Antibody substitutions at the interface with a Fis-like protein

The target was a putative Fis-like DNA-binding protein from Legionellales: MTTIGNEAGDTTSSLAASVTQSVQKYFTELKGTDPVDLYQFVLEEIETPLFRAVMEHCKYNQSRAAIMLGISRGTLRTKLRRYFDDKYVGTRD

The starting binder was an antibody Fv, numbered sequentially along each chain: VH: EVQLVQSGAEVKKPGSSVKVSCKASGGTFSNKAFSWVRQAPGQGLEWMGVINTDNGRTNYAQKFQGRVTITADESTSTAYMELSSLRSEDTAVYYCARGLPFSESLHSWGQGTLVTVSS VL: NFMLTQPHSVSESPGKTVTISCTRSSGDIELARVQWYQQRPGSAPTTVIYENNLRSSGVPDRFSGSIDSSSNSASLTISGLKTEDEADYYCQSSVFPGPYLVFGGGTKLTVL

Computed backbone of the complex, before any changes:
Amino acid sequence: MTTIGNEAGDTTSSLAASVTQSVQKYFTELKGTDPVDLYQFVLEEIETPLFRAVMEHCKYNQSRAAIMLGISRGTLRTKLRRYFDDKYVGTRD
Amino acid sequence: EVQLVQSGAEVKKPGSSVKVSCKASGGTFSNKAFSWVRQAPGQGLEWMGVINTDNGRTNYAQKFQGRVTITADESTSTAYMELSSLRSEDTAVYYCARGLPFSESLHSWGQGTLVTVSS
Amino acid sequence: NFMLTQPHSVSESPGKTVTISCTRSSGDIELARVQWYQQRPGSAPTTVIYENNLRSSGVPDRFSGSIDSSSNSASLTISGLKTEDEADYYCQSSVFPGPYLVFGGGTKLTVL
């Protein structure tokens, strides 16, 4: 069996490597059952901490965060409501 | 602030069904996950299943497959759990809990609904 | 499927620190997030820790969560114990980020 990991202290901790390793281990845990909704589960696992980190960095400034993320303010507001309800986006849902 | 308000306590006979409601307010109902978790007297928390209001998909714990049905009504912002073929060991407090549609976390909990199954 | 094992009970004096463990029987605990719920007697659970180590709103910073990959376990640590911390505590995880949730058996914390 070939492992993806390396000796301690190497470069296997990159974001790309972490995603690959997690997905491969997930397939192993499913023992031949095919996942459903894999794209959305992985996407939301990544996007939630990303948007949280950027919003905290920008001190809740949506315009600044949208520019940094390279997405429209409208798209950002939709995702912020989806993941955090009203925490970063004022009044209504 | 999201609030989940559940229907009142019920007393049921063995072999019957119960349907518990969970009305959400103060947050979105769409694009969320609503789980049902039960707790028998003096026992721990037991996950029963979930409805994803993003795509309408349900997933049930194997133990309850075939006896539980979880539904949602977007127009009233209400999730429902129906448990059929009730037995005495189904006596428990039933909680609804709300989280993100594709996440493991439960962030808001209802007050619980006691269902007592007795002859 | 897997199990999450917690001690049945733990106790400690006010002002001290307690750690409640949560050991995953199979699969890597790192591949799924761990949540911790507090349930006071007669009350619904509340979420205190989510995503391994993030505190829910209003939870004091004396509550912390951690993961230990070598023992395949998660821990809830409560420092500066107060009598109001006396409750049942449940860990919870999943089969990878997904809809199938698993709770630990629960730990009764007594503050003596």

All structures and changes in binding described here were computed, not measured.

The first mutant, heavy glycine 27 to aspartate with heavy asparagine 55 to arginine, was predicted to bind more weakly than the parent sequence. Heavy Gly27 had made no steady contact, while heavy Asn55 had grazed target Asp37. Arginine might have paired with that acid, but the mutant could not be placed reliably, leaving the loss unexplained.

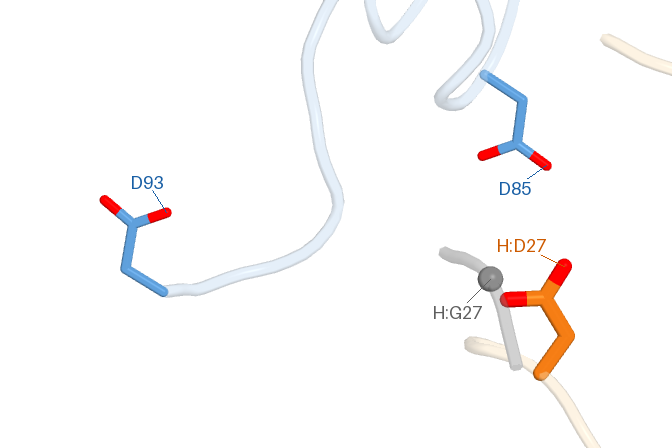
Heavy glycine 27 to aspartate is shown with target Asp85 and Asp93, the old residue in gray, the new in orange and the target's in blue. These views use one predicted model apiece and draw its polar contacts as dashes; the text follows the consensus of the predictions, so the two can differ.

Changing heavy threonine 28 to histidine, light tyrosine 50 to glutamate and light proline 97 to lysine hurt predicted binding. The threonine and tyrosine had only brushed target Asp85 and Arg52, respectively, whereas the proline had rested against target Phe41. A charge beside that ring may have been costly, but no dependable complex emerged to show it.

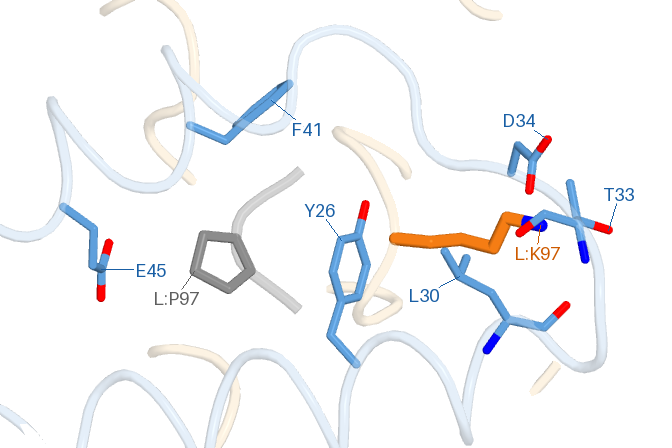
Light proline 97 to lysine is overlaid on the parent's pose, with target Tyr26, Leu30, Phe41 and Glu45.

With heavy glycine 27 to glutamate, the modelled grip was about as tight as before. The new carboxylate in CDR-H1 lay near the like charges of target Asp85 and Asp86, and light Pro99 gained contact with target Val36. The position apparently tolerated an acid, but the parent sequence was retained.

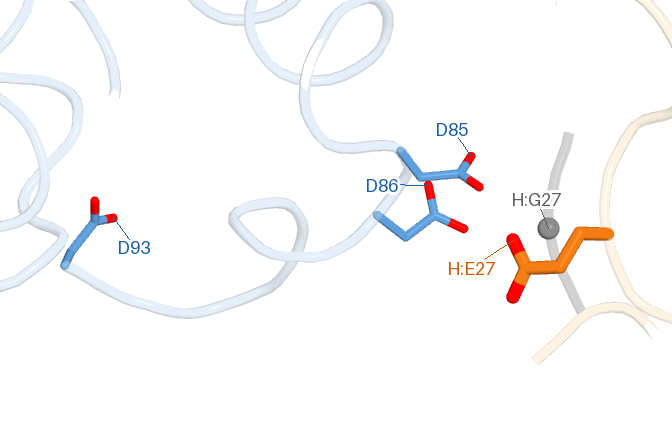
Heavy glycine 27 to glutamate is shown with target Asp85, Asp86 and Asp93.

When heavy asparagine 31 to glutamate and light leucine 31 to aspartate were both present, the predicted hold loosened. The asparagine had skimmed target Arg82, and the leucine had packed against target Ser22 and Lys25. Losing that packing was a plausible cause, though the mutant's placement was uncertain.

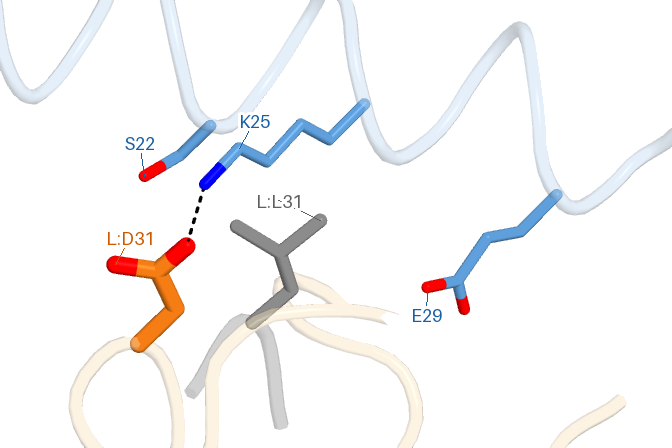
Light leucine 31 to aspartate is shown with target Ser22, Lys25 and Glu29.

As for heavy phenylalanine 29 to arginine with heavy proline 101 to glutamine, computed binding ended up far worse. The phenylalanine had no steady target contact, and the proline had lightly touched target Glu44 and Arg82. No reliable complex was obtained. Either substitution could have disturbed a loop, since this phenylalanine usually anchors CDR-H1 and proline restrains the backbone.

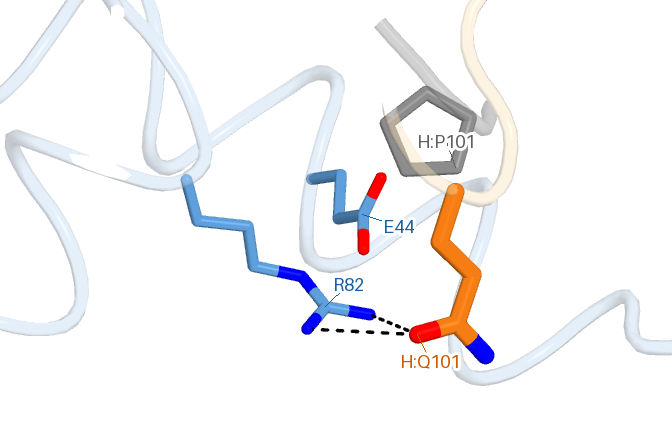
Heavy proline 101 to glutamine is shown with target Glu44 and Arg82.

A mutant combining heavy glycine 27 to serine, heavy proline 101 to leucine and light valine 95 to threonine was predicted to be weaker than the parent sequence. The valine had made only glancing contact with target Tyr26, Glu29 and Leu30. The new contacts were uncertain, but this was another setback involving heavy Pro101, consistent with a role in shaping CDR-H3.

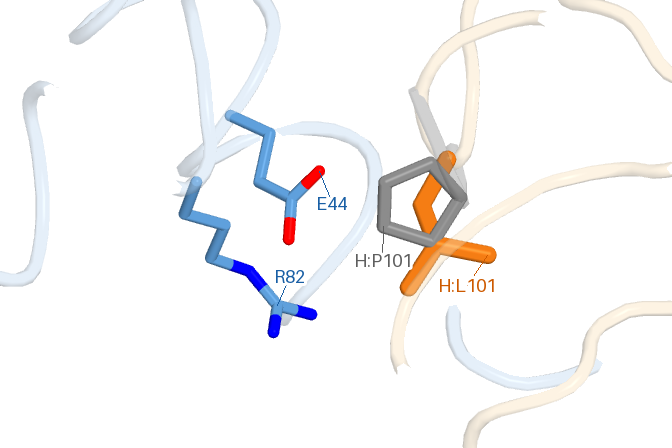
Heavy proline 101 to leucine is shown with target Glu44 and Arg82.

Changing heavy asparagine 31 to aspartate, light arginine 33 to lysine and light glycine 98 to isoleucine helped predicted binding greatly. Heavy Asp31 settled against target Arg82, light Lys33 preserved the salt bridge to target Glu45, and light Ile98 packed against target Leu30, whereas glycine had merely grazed target Phe41. Light Leu31 also exchanged target Ser22 for Tyr26 and Glu29. Better charge matching and added nonpolar surface may both have contributed, but no substitution was tested alone. All three entered the parent sequence.

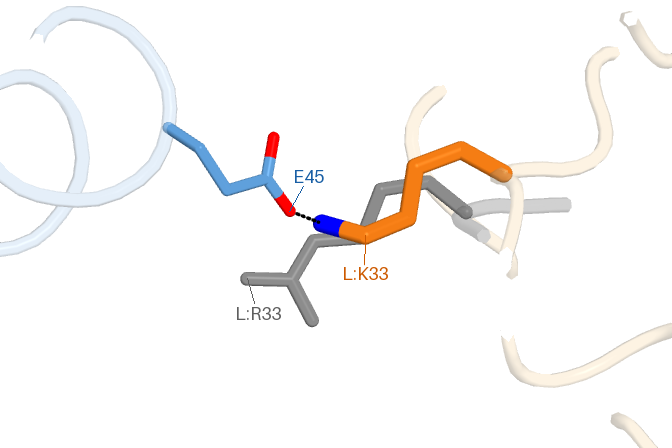
Light arginine 33 to lysine is shown with target Glu45.

With heavy arginine 57 to valine, the modelled grip was far looser. This CDR-H2 arginine had lain against target Val36 and Asp37 and formed a salt bridge with the latter. The short, neutral valine made no steady contact, and the backbone hydrogen bonds from heavy Phe102 and Ser103 to target Glu44 also disappeared. The site appeared to need arginine's reach and charge.

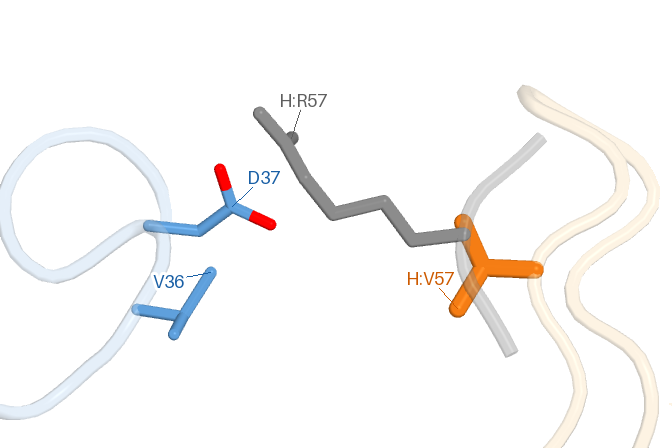
Heavy arginine 57 to valine is shown with target Val36 and Asp37.

Once heavy phenylalanine 102 to tyrosine was present, the predicted hold tightened, and this mutant became the parent sequence. Both rings packed against target Asp37, Gln40, Phe41 and Glu44. A hydroxyl may have suited these partly polar surroundings, but the contacts did not explain the gain, as the CDR-H3 backbone lost its hydrogen bonds to target Glu44.

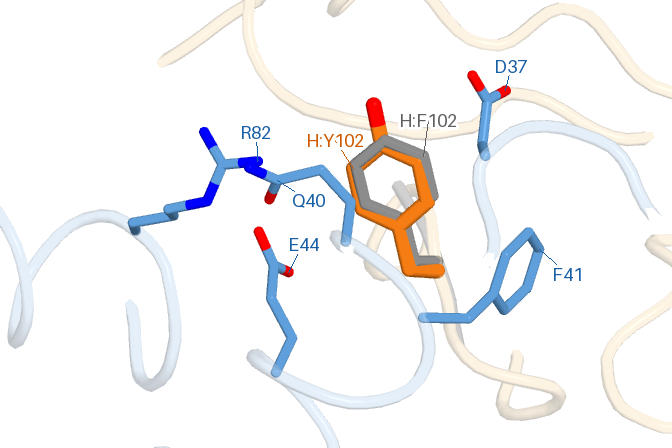
Heavy phenylalanine 102 to tyrosine is shown with target Asp37, Gln40, Phe41 and Glu44.

As for light tyrosine 50 to tryptophan, light valine 95 to phenylalanine and light proline 99 to aspartate, computed binding ended up far worse. The tryptophan made fuller contact with target Arg52, but the phenylalanine found no steady partner, and the aspartate gave up proline's packing against target Phe41. Heavy Arg57 also lost its packing. Placing an acid near a nonpolar patch may have outweighed anything the larger rings offered.

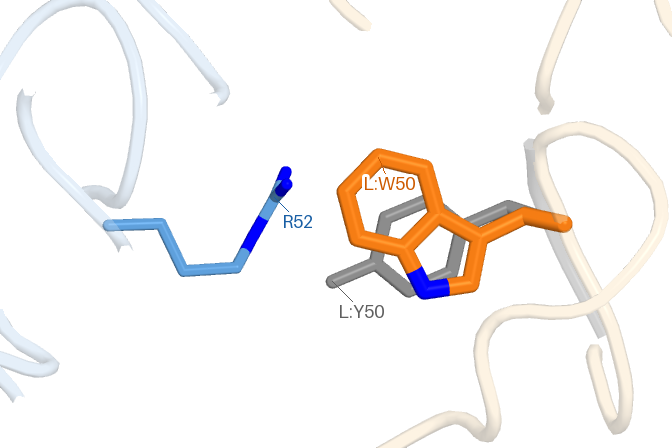
Light tyrosine 50 to tryptophan is shown with target Arg52.

Relative to the parent sequence, heavy tyrosine 102 to proline gave weaker predicted binding. Proline lay against target Glu44, Glu45 and Thr48, abandoning Asp37, Gln40 and Phe41, and heavy Asn55 lost a hydrogen bond to target Asp37. New CDR-H1 contacts with target Arg81 and Arg82 apparently could not make up for the aromatic ring.

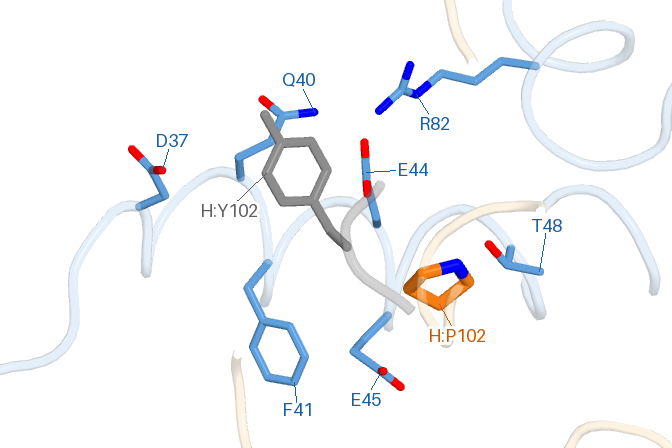
Heavy tyrosine 102 to proline is shown with target Asp37, Gln40, Phe41, Glu44, Glu45 and Thr48.

Changing heavy leucine 100 to proline and heavy tyrosine 102 to phenylalanine helped predicted binding, and both were carried forward. Heavy Pro100 kept leucine's contact with target Tyr83, and the aromatic ring kept its partners. Heavy Pro101 now rested against target Arg82, and heavy Lys32 hydrogen-bonded to the backbone of target Arg81. Only Pro100 distinguished this mutant from the earlier, lower-ranked parent with heavy Phe102, which pointed to a benefit from proline, perhaps through a stiffer loop.

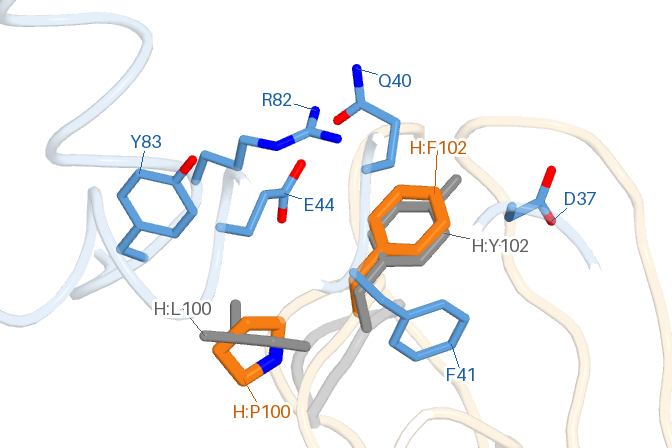
Heavy leucine 100 to proline and heavy tyrosine 102 to phenylalanine are shown with target Asp37, Phe41, Glu44, Arg82 and Tyr83.

With light proline 97 to lysine alone, the modelled grip was looser. Lysine retained proline's contacts with target Tyr26, Leu38 and Phe41 and even added a salt bridge to target Glu45, while light Phe96 exchanged target Tyr26 for Glu29. The ion pair probably did not repay the cost of a more flexible CDR-L3 or of a charge among nonpolar groups.

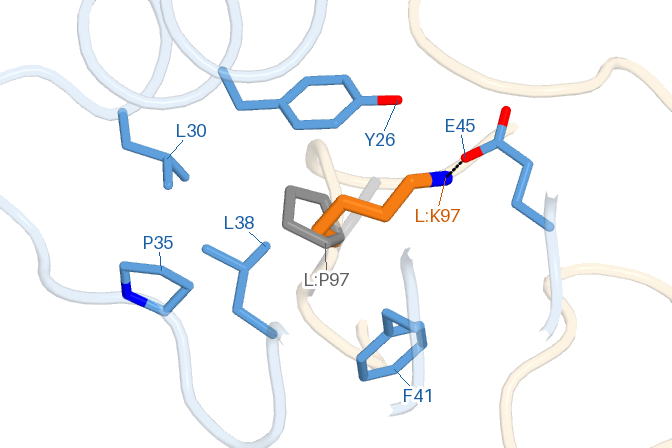
Light proline 97 to lysine is shown with target Tyr26, Leu38, Phe41 and Glu45.

When heavy proline 101 to glutamine, heavy phenylalanine 102 to tyrosine and light proline 99 to threonine were present together, the predicted hold loosened. Tyrosine kept the ring's contacts, but glutamine only brushed target Arg82 and threonine only brushed target Phe41, where the prolines had packed. Since tyrosine had been favorable earlier, the lost prolines were the likelier cause.

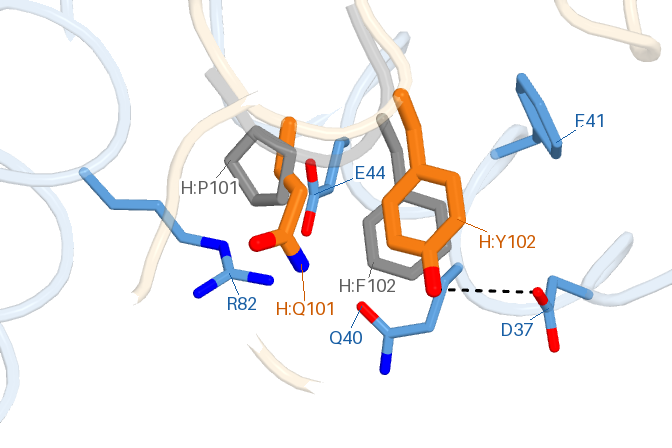
Heavy proline 101 to glutamine and heavy phenylalanine 102 to tyrosine are shown with target Asp37, Phe41, Glu44 and Arg82.

As for heavy phenylalanine 102 to serine with light proline 99 to isoleucine, computed binding ended up far worse. Serine scarcely reached target Glu44 and Glu45, and isoleucine had no steady contact. Both original residues had pressed against target Phe41, so uncovering that ring plausibly contributed to the large loss.

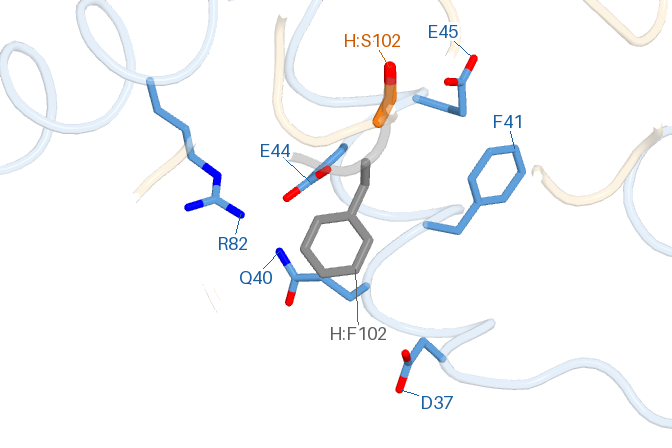
Heavy phenylalanine 102 to serine is shown with target Asp37, Gln40, Phe41, Glu44 and Glu45.

The combination of heavy aspartate 54 to glutamate, heavy phenylalanine 102 to tyrosine and light proline 97 to asparagine was predicted to be weaker than the parent sequence. The longer acid kept the salt bridge to target Arg82 but approached the like charge of target Glu44. Asparagine left target Tyr26, Leu38 and Phe41 for Pro35 and the backbone of Val36, and tyrosine also lost target Phe41. Repulsion and poorer packing could each have mattered.

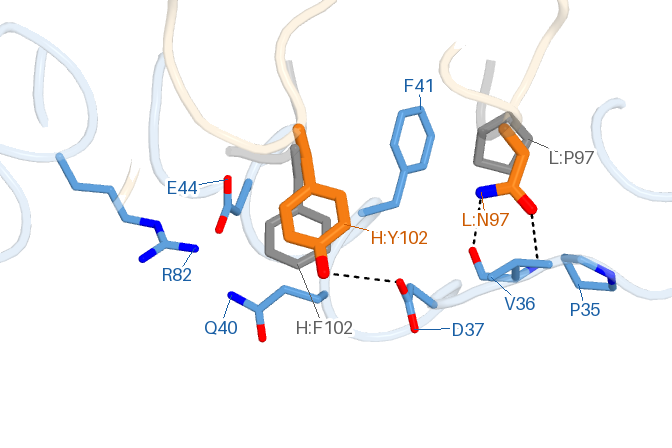
Heavy phenylalanine 102 to tyrosine and light proline 97 to asparagine are shown with target Pro35, Val36, Asp37, Phe41 and Glu44.

Changing heavy asparagine 55 to histidine and heavy proline 101 to aspartate hurt predicted binding severely. The asparagine had hydrogen-bonded to target Asp37, and the proline had leaned against target Arg82. Both interactions were put at risk, but without a trustworthy complex the cause remained open.

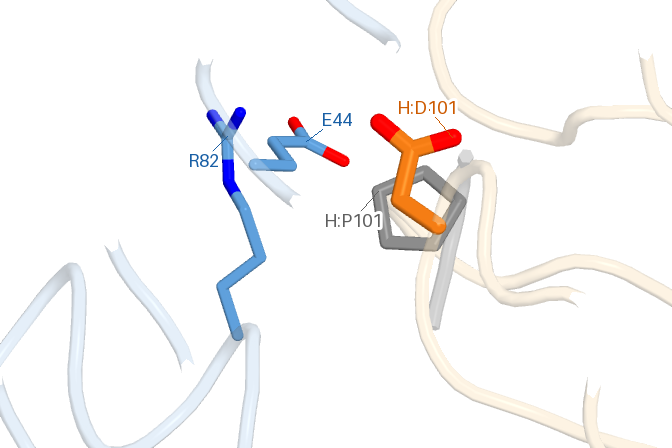
Heavy proline 101 to aspartate is shown with target Glu44 and Arg82.

The best design overall was predicted to bind far better than the start, with a confidently modelled interface. It carried heavy asparagine 31 to aspartate, heavy leucine 100 to proline, light arginine 33 to lysine and light glycine 98 to isoleucine.

Its sequence was: VH: EVQLVQSGAEVKKPGSSVKVSCKASGGTFSDKAFSWVRQAPGQGLEWMGVINTDNGRTNYAQKFQGRVTITADESTSTAYMELSSLRSEDTAVYYCARGPPFSESLHSWGQGTLVTVSS VL: NFMLTQPHSVSESPGKTVTISCTRSSGDIELAKVQWYQQRPGSAPTTVIYENNLRSSGVPDRFSGSIDSSSNSASLTISGLKTEDEADYYCQSSVFPIPYLVFGGGTKLTVL

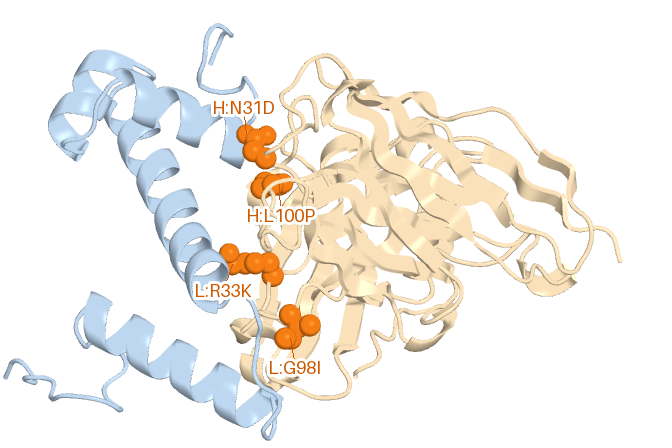
The whole final complex is shown with the target in pale blue, the binder in pale orange and the side chains that differ from the start as orange spheres.

The predictions favored a nonpolar center around target Phe41. Heavy position 102 needed an aromatic ring, either phenylalanine or tyrosine, while light Phe96, Pro97, Ile98 and Pro99 covered the patch extending to target Tyr26, Leu30 and Leu38. Prolines were preferred at heavy positions 100 and 101, against target Tyr83 and Arg82.

Around that center, the predictions favored complementary polar groups, most clearly the long, basic heavy Arg57 at target Asp37, which also accepted a hydrogen bond from heavy Asn55. The short acids heavy Asp31 and Asp54 met target Arg82, while light Lys33, light Glu51 and heavy Arg98 paired with target Glu45, Arg52 and Asp85, respectively, although these were not tested singly. The substitutions to avoid were those that removed heavy Arg57, stripped the aromatic ring from heavy position 102, or replaced heavy Pro101, light Pro97 or light Pro99, even in exchange for a new salt bridge.